The binder covers a patch of the polymerase beta nucleotidyltransferase domain-containing protein from Bacillota in which one helix displays leucines and a valine among charged side chains. Nearby loops and strands add a phenylalanine and several acidic residues.

Target sequence: MEKNINEIQEIMAPYVEELINKYKIKLIYIFGSYAKGNNNESSDLDIAVYLENEAYGFVRLSILDELVGIFNREDIDLVILNNADEVVKFQVIKYGKILYMKDLLTKVMFETRVMSEYMDMEHFRNIRNEYSHKRFLEVMKNIEGNHKVP

The design is a 94-residue minibinder that lays a four-stranded sheet across this patch.

Starting sequence: MIERVLIEAESPDRGIEASWVQRRGDPAARPIRPRPFDRLKEPGLRRVRVLIRRPGEPLLFYEGEADAAAVERLVAVTLEELEALLARFGIRVQ

This is the structural model for those sequences.
Amino acid sequence: MEKNINEIQEIMAPYVEELINKYKIKLIYIFGSYAKGNNNESSDLDIAVYLENEAYGFVRLSILDELVGIFNREDIDLVILNNADEVVKFQVIKYGKILYMKDLLTKVMFETRVMSEYMDMEHFRNIRNEYSHKRFLEVMKNIEGNHKVP
Amino acid sequence: MIERVLIEAESPDRGIEASWVQRRGDPAARPIRPRPFDRLKEPGLRRVRVLIRRPGEPLLFYEGEADAAAVERLVAVTLEELEALLARFGIRVQ
């Protein structure tokens, strides 16, 4: 089992060009315990990729299969950043380490969008939670005392 | 012979809920990254995708909808059982 991020990079290096060309990958991160340096034998290998285009169909599973073969291990958590949850994307850019980038501009622009989205969604979530609570109370009043609301 | 099988379950509103892998020699499919919340116990259909790797053969891809019980049955299938099933439908497994 690979013990640190440098070993991950060395194992992956011979395959990176083929992977990025086949799947149009712009960024690859390692995150989780391996990126923090506190991984152990039971830790998953956490990898995130940012693609040229949104992943659909079998793209994620195909990339995962490639990684299982490359590392000869199946405990790999693969995140496709294009449509990942905003909290997950924030965790990856904040605490992860870059393994591959197409160019610096791509990385900076992606990370800037992730930070912006994360901050906007936190504020928006607070507003939505207050609104949703009031809406819920309004619905409950209608159900308890009156007609079914369409 | 099948080298490995990857399985993923995706819900319409939450994305990938779970993944499993089975390699030759494993007694059953193993989950990849256990979830702190067991989303698969919730009712409803998932989009299920299966990737089958066979040495020297093209990858096989299968996709369908399944409820939680069907997913549980799928991940409990051994590689030998899967090979027999594929052979019954005329799909080469060797």

Every structure and every effect on binding described here is computed, not measured. Each mutant is compared with the parent sequence, meaning the best design up to that point.

Does binding survive V21L intact? The binder's Val21, on the second strand, rests against the target's Glu74.

Prediction: Yes, intact, though with no clear gain, so the parent sequence stays. The longer leucine keeps Glu74 and also reaches the target's Val68, while the binder's Leu6 loses touch with the target's Leu61. These shifts may offset each other.

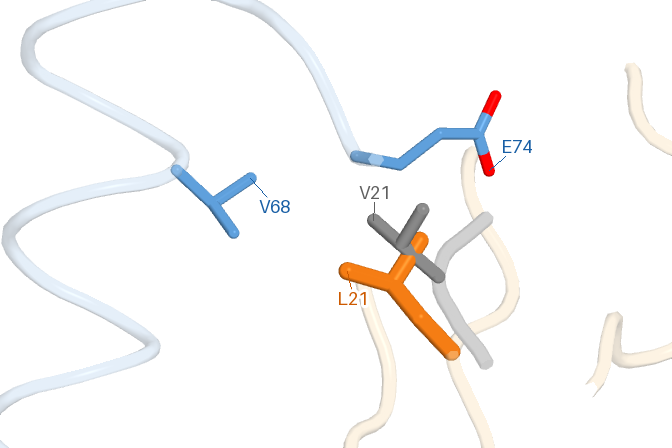
V21L, with the old side chain in gray, the new one in orange, and the target's Val68 and Glu74 in blue. Only one of the repeated predictions is pictured each time, with dashes for its possible hydrogen bonds; the text goes by what most predictions agree on, which may be fewer bonds.

Does T78P help or hurt? Thr78 lies in a binder loop and makes no lasting contact with the target.

Prediction: It helps, and T78P joins the parent sequence. Proline makes no lasting contact either, so the interface does not explain the gain. Its ring restricts the backbone and may steady the loop.

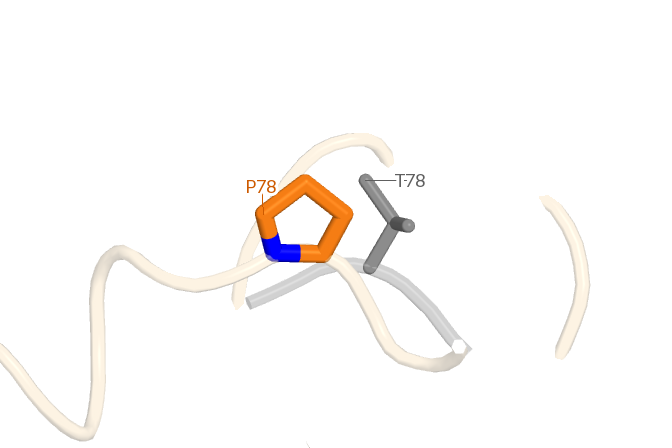
T78P, with no target residue near enough to draw.

What happens to binding when the binder carries L6D? Leu6, on the first strand, nestles against the target's Leu61, Leu64 and Asp65.

Prediction: Binding probably deteriorates sharply, and the mutant is dropped. It cannot be placed reliably on the target. A likely reason is the cost of burying a negative charge against two leucines and beside another aspartate.

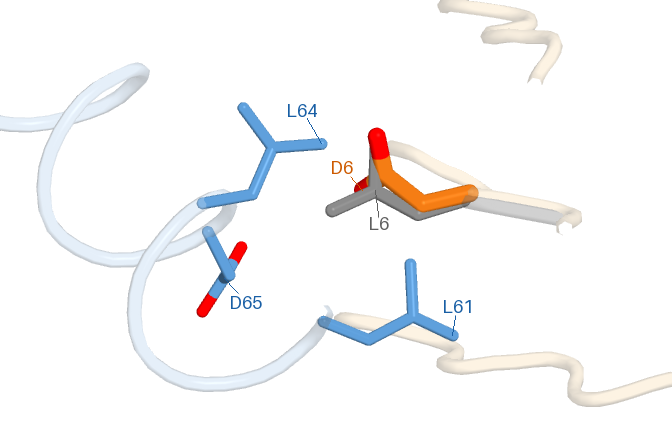
L6D laid onto the parent's pose, with the target's Leu61, Leu64 and Asp65.

Do R4S and R53H together affect how the binder holds the target? Arg4 on the first strand and Arg53 on the third both form salt bridges with the target's Asp65, and Arg4 also leans on its Val68.

Prediction: They seem to: binding weakens greatly, and neither is kept. No dependable bound arrangement emerges. Serine is short and histidine mostly neutral, so Asp65 presumably loses both positive partners, although the two effects cannot be separated.

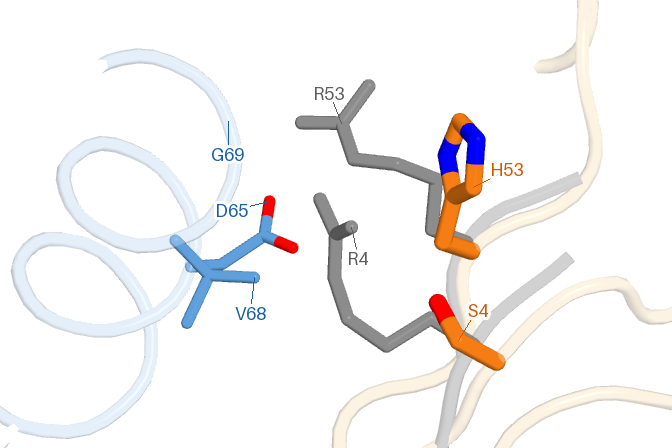
R4S and R53H laid onto the parent's pose, with the target's Asp65, Val68 and Gly69.

Does binding survive S19T and V21L intact? On the binder's second strand, Ser19 hydrogen-bonds to the target's Arg60, and Val21 touches the target's Glu74.

Prediction: Yes, and it improves, so both are carried forward. Thr19 keeps the hydrogen bond, and Leu21 again reaches the target's Val68. Threonine suits strands and may hold its hydroxyl more steadily. V21L alone made little difference earlier, which hints at threonine or the combination, but S19T is not tested alone.

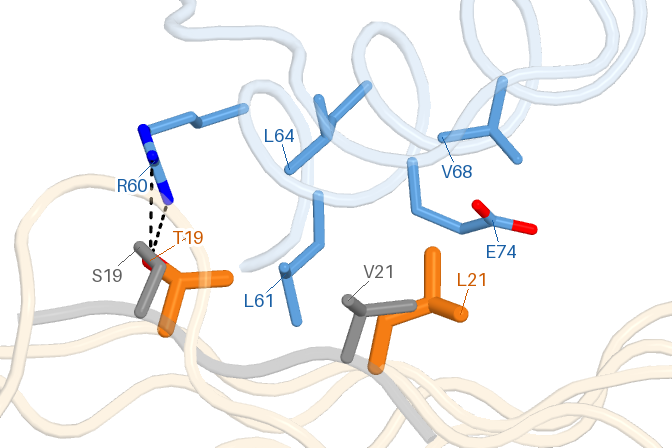
S19T and V21L, with the target's Arg60, Leu61, Leu64, Val68 and Glu74.

Does R4N help or hurt? The binder's Arg4 engages both the charge and the backbone of the target's Asp65 while lying against its Val68.

Prediction: It hurts, and arginine stays. Asn4 only grazes Asp65. Asparagine can form hydrogen bonds, but it apparently lacks the reach and charge to do arginine's work here.

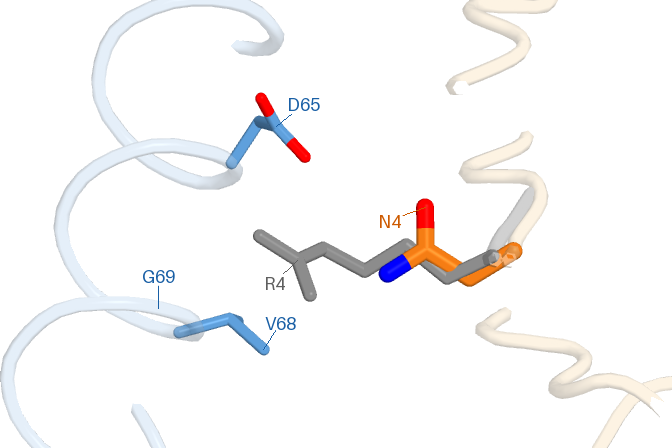
R4N, with the target's Asp65, Val68 and Gly69.

What happens to binding with E8V and R53G? The binder's Glu8, on the first strand, pairs with the target's Arg60 and touches its Leu61. The binder's Arg53 lies against the target's Asp65 in a salt bridge.

Prediction: Binding probably deteriorates severely, and the parent sequence stands. The mutant has no trustworthy placement on the target. Two charge pairs are removed at once, and glycine may also loosen the strand, so neither substitution can take sole blame.

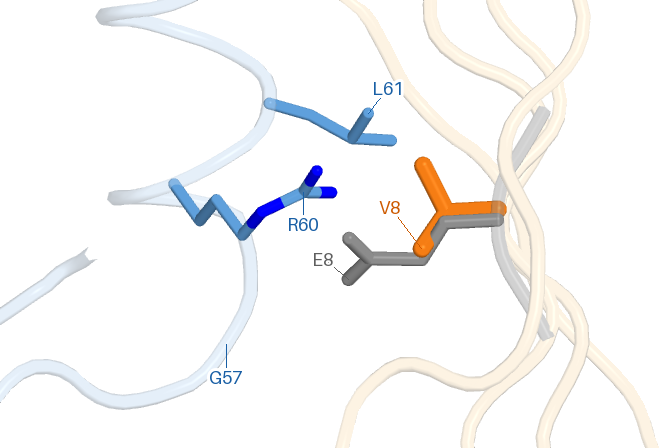
E8V laid onto the parent's pose, with the target's Gly57, Arg60 and Leu61.

Do F37A and L59P help or hurt? Both are in binder loops, where Phe37 has no stable target contact and Leu59 just brushes the target's Asp65.

Prediction: They help, and both enter the parent sequence. Neither new residue contacts the target steadily, and some packing elsewhere disappears, so the contacts leave this gain unexplained. Either substitution might act through loop shape.

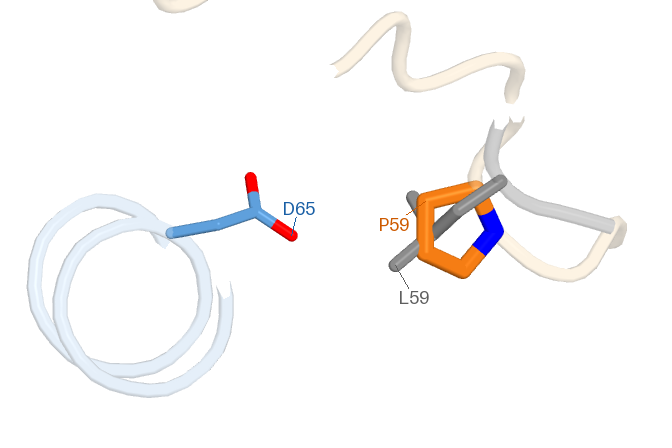
L59P, with the target's Asp65.

Does binding survive R4E intact? The binder's Arg4 still holds the target's Asp65 by a salt bridge and a backbone hydrogen bond, and touches its Val68.

Prediction: No, it weakens greatly, and the substitution is discarded. Glu4 brings a negative charge close to Asp65, and the binder's Leu21 slips off Val68. Turning attraction into repulsion would explain why glutamate costs more than neutral asparagine did.

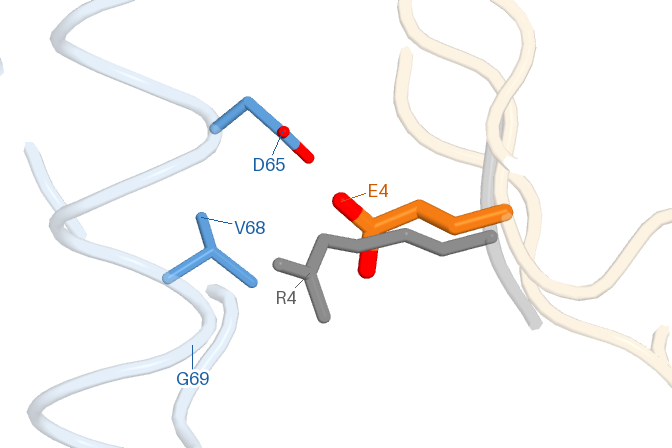
R4E, with the target's Asp65, Val68 and Gly69.

Does V50Y affect how the binder binds? Val50, on the third strand, makes only glancing contact with the target's Phe58.

Prediction: It seems to: binding weakens, so valine stays. Tyrosine merely skims the target's Phe58 and Leu61, and a salt bridge between the binder's Arg33 and the target's Asp46 is lost. The larger side chain may disturb the binder's own packing.

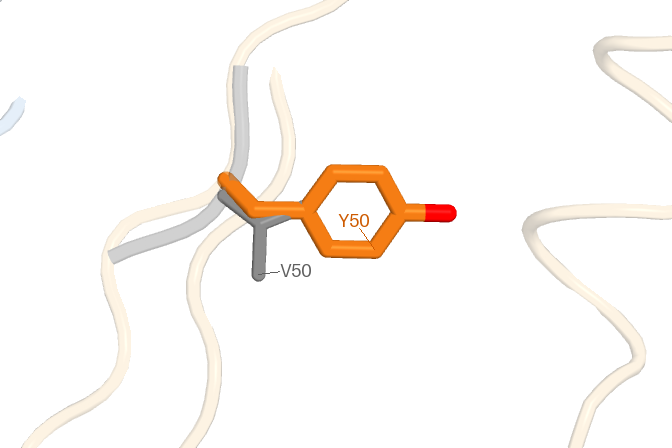
V50Y, with no target residue near enough to draw.

Do L6N and L51K help or hurt? Leu6 sits against the target's Leu61, Leu64 and Asp65, and the binder's Leu51, on the third strand, shares Leu61 and Asp65.

Prediction: They hurt badly, and neither is retained. Both new residues touch Leu61, and Lys51 even forms a salt bridge with Asp65, but Asn6 loses Leu64 and Asp65. An extra charge pair appears not to make up for placing polar groups over the target's leucines.

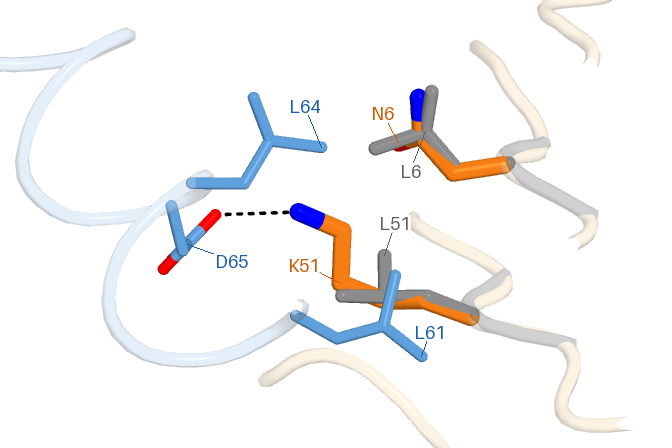
L6N and L51K, with the parent laid onto the mutant's pose beside the target's Leu61, Leu64 and Asp65.

What happens to binding when the binder carries E8K and T19S? Glu8 and Thr19 both engage the target's Arg60, by a salt bridge and a hydrogen bond respectively, and Glu8 also touches its Leu61.

Prediction: Binding probably deteriorates steeply, leaving the parent sequence unchanged. Lys8 keeps Leu61 but cannot pair with Arg60, and Ser19 scarcely reaches that arginine. The charge reversal is the likelier cause, since serine made the hydrogen bond in the starting design, but this pair cannot settle the matter.

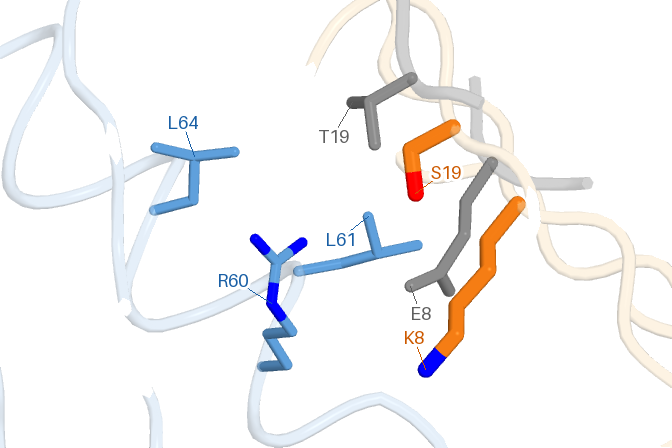
E8K and T19S, with the target's Arg60, Leu61 and Leu64.

Do L6F and V50L affect how the binder holds the target? Leu6 covers the target's Leu61, Leu64 and Asp65, while Val50 lightly brushes the target's Phe58.

Prediction: They seem to: binding weakens, and both are set aside. Each new residue keeps the same partners, but the binder's Leu21 loses the target's Val68, and the binder's Arg30 loses its salt bridge to the target's Glu74. The bulkier ring may shift the sheet, or position 50 may prefer a compact valine, as V50Y also suggests.

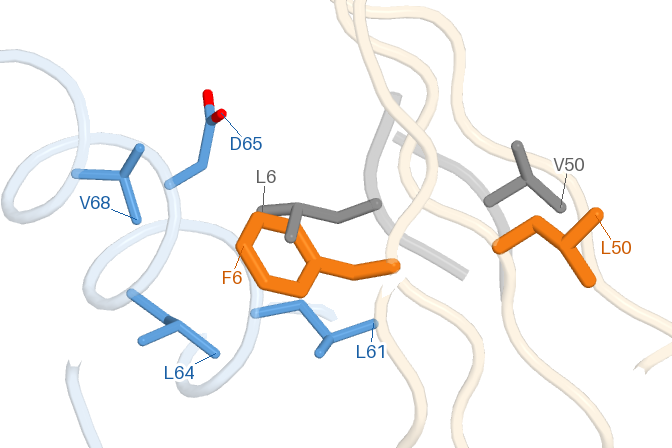
L6F and V50L, with the target's Leu61, Leu64, Asp65 and Val68.

Does binding survive L21M and R33Y intact? Leu21 touches the target's Val68 and Glu74. Arg33, in a binder loop, forms salt bridges with the target's Asp44, Asp46 and Asp77, and its backbone hydrogen-bonds to the target's Arg60.

Prediction: Yes, about intact, and the parent sequence stays. Met21 keeps leucine's partners, while Tyr33 gives up the salt bridges and rests on the target's Asp77 and Val79. The new packing may compensate, or those bridges may contribute less than they appear to.

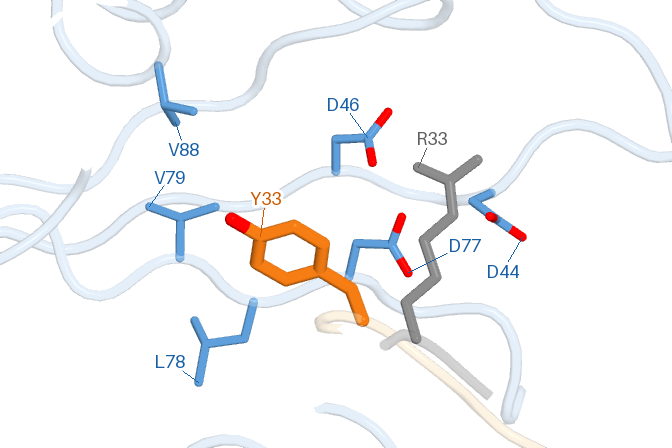
R33Y, with target residues including Asp44, Asp46, Asp77 and Val79.

Do E42R and L79A help or hurt? Glu42 lies in a binder loop and Leu79 in the binder's second helix, both without lasting target contact.

Prediction: Neither, and they are not carried forward. The new residues also lack steady contact with the target, which probably explains why even a charge reversal is tolerated.

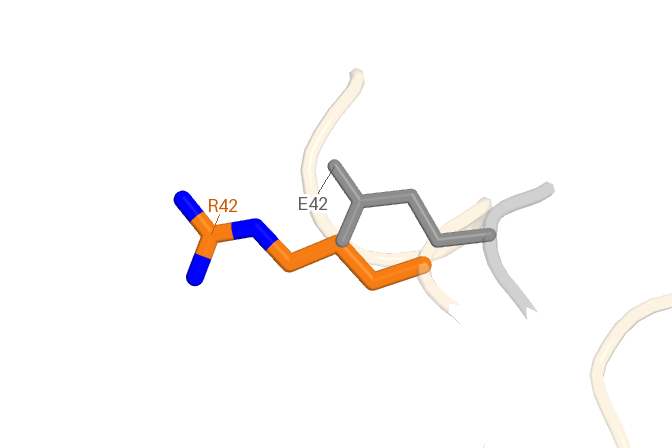
E42R, with no target residue near enough to draw.

What happens to binding with D26E and L79A? In the parent sequence, neither the loop residue Asp26 nor the helical Leu79 touches the target consistently.

Prediction: Binding probably stays level, and the parent sequence is retained. Glu26 preserves the negative charge, and neither new side chain gains a steady partner, so the interface presumably changes little.

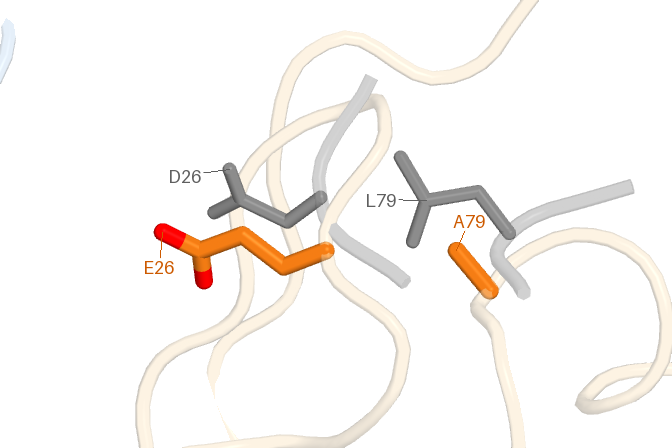
D26E and L79A, with no target residue near enough to draw.

The best design overall is the one reached with F37A and L59P, which also carries S19T, V21L and T78P. It is predicted to bind far better than the starting sequence, and its interface is modelled with confidence.

Final sequence: MIERVLIEAESPDRGIEATWLQRRGDPAARPIRPRPADRLKEPGLRRVRVLIRRPGEPPLFYEGEADAAAVERLVAVPLEELEALLARFGIRVQ

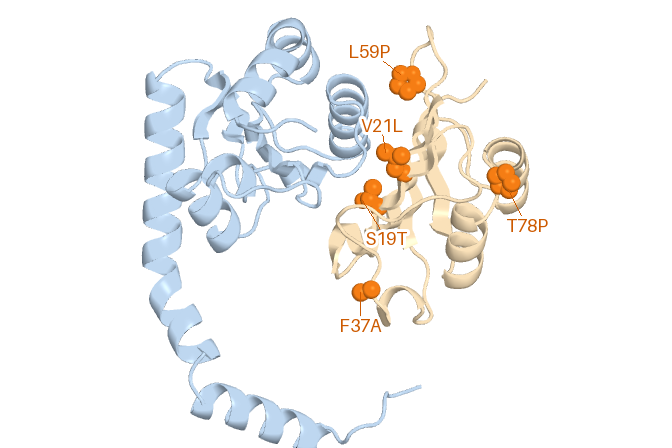
The final complex, with the target in pale blue, the binder in pale orange, and side chains that differ from the start as orange spheres.

Against this target, the predictions favor a nonpolar center flanked by matched charges. Leucines at binder positions 6 and 51 cover the target helix around its Leu61. On one side, arginines at binder positions 4 and 53 meet the target's Asp65. On the other, the binder's Glu8 and Thr19 offer a negative charge and a hydroxyl to the target's Arg60. The case is clearest for Arg4 and Leu6, where single substitutions weaken predicted binding.

Around that center, the binder's Arg49, Phe61 and Glu63 rest on the target's Phe58. Leucine or methionine at binder position 21 reaches the target's Val68, and position 33 appears to accept tyrosine as well as arginine. The predictions also favor keeping the binder's Pro78 and its Ala37 and Pro59 pair, although these loop residues make no steady target contact. They argue against polar residues in the center, shortening or reversing the charged partners of the target's Asp65 and Arg60, and extra bulk at binder position 50 and possibly position 6.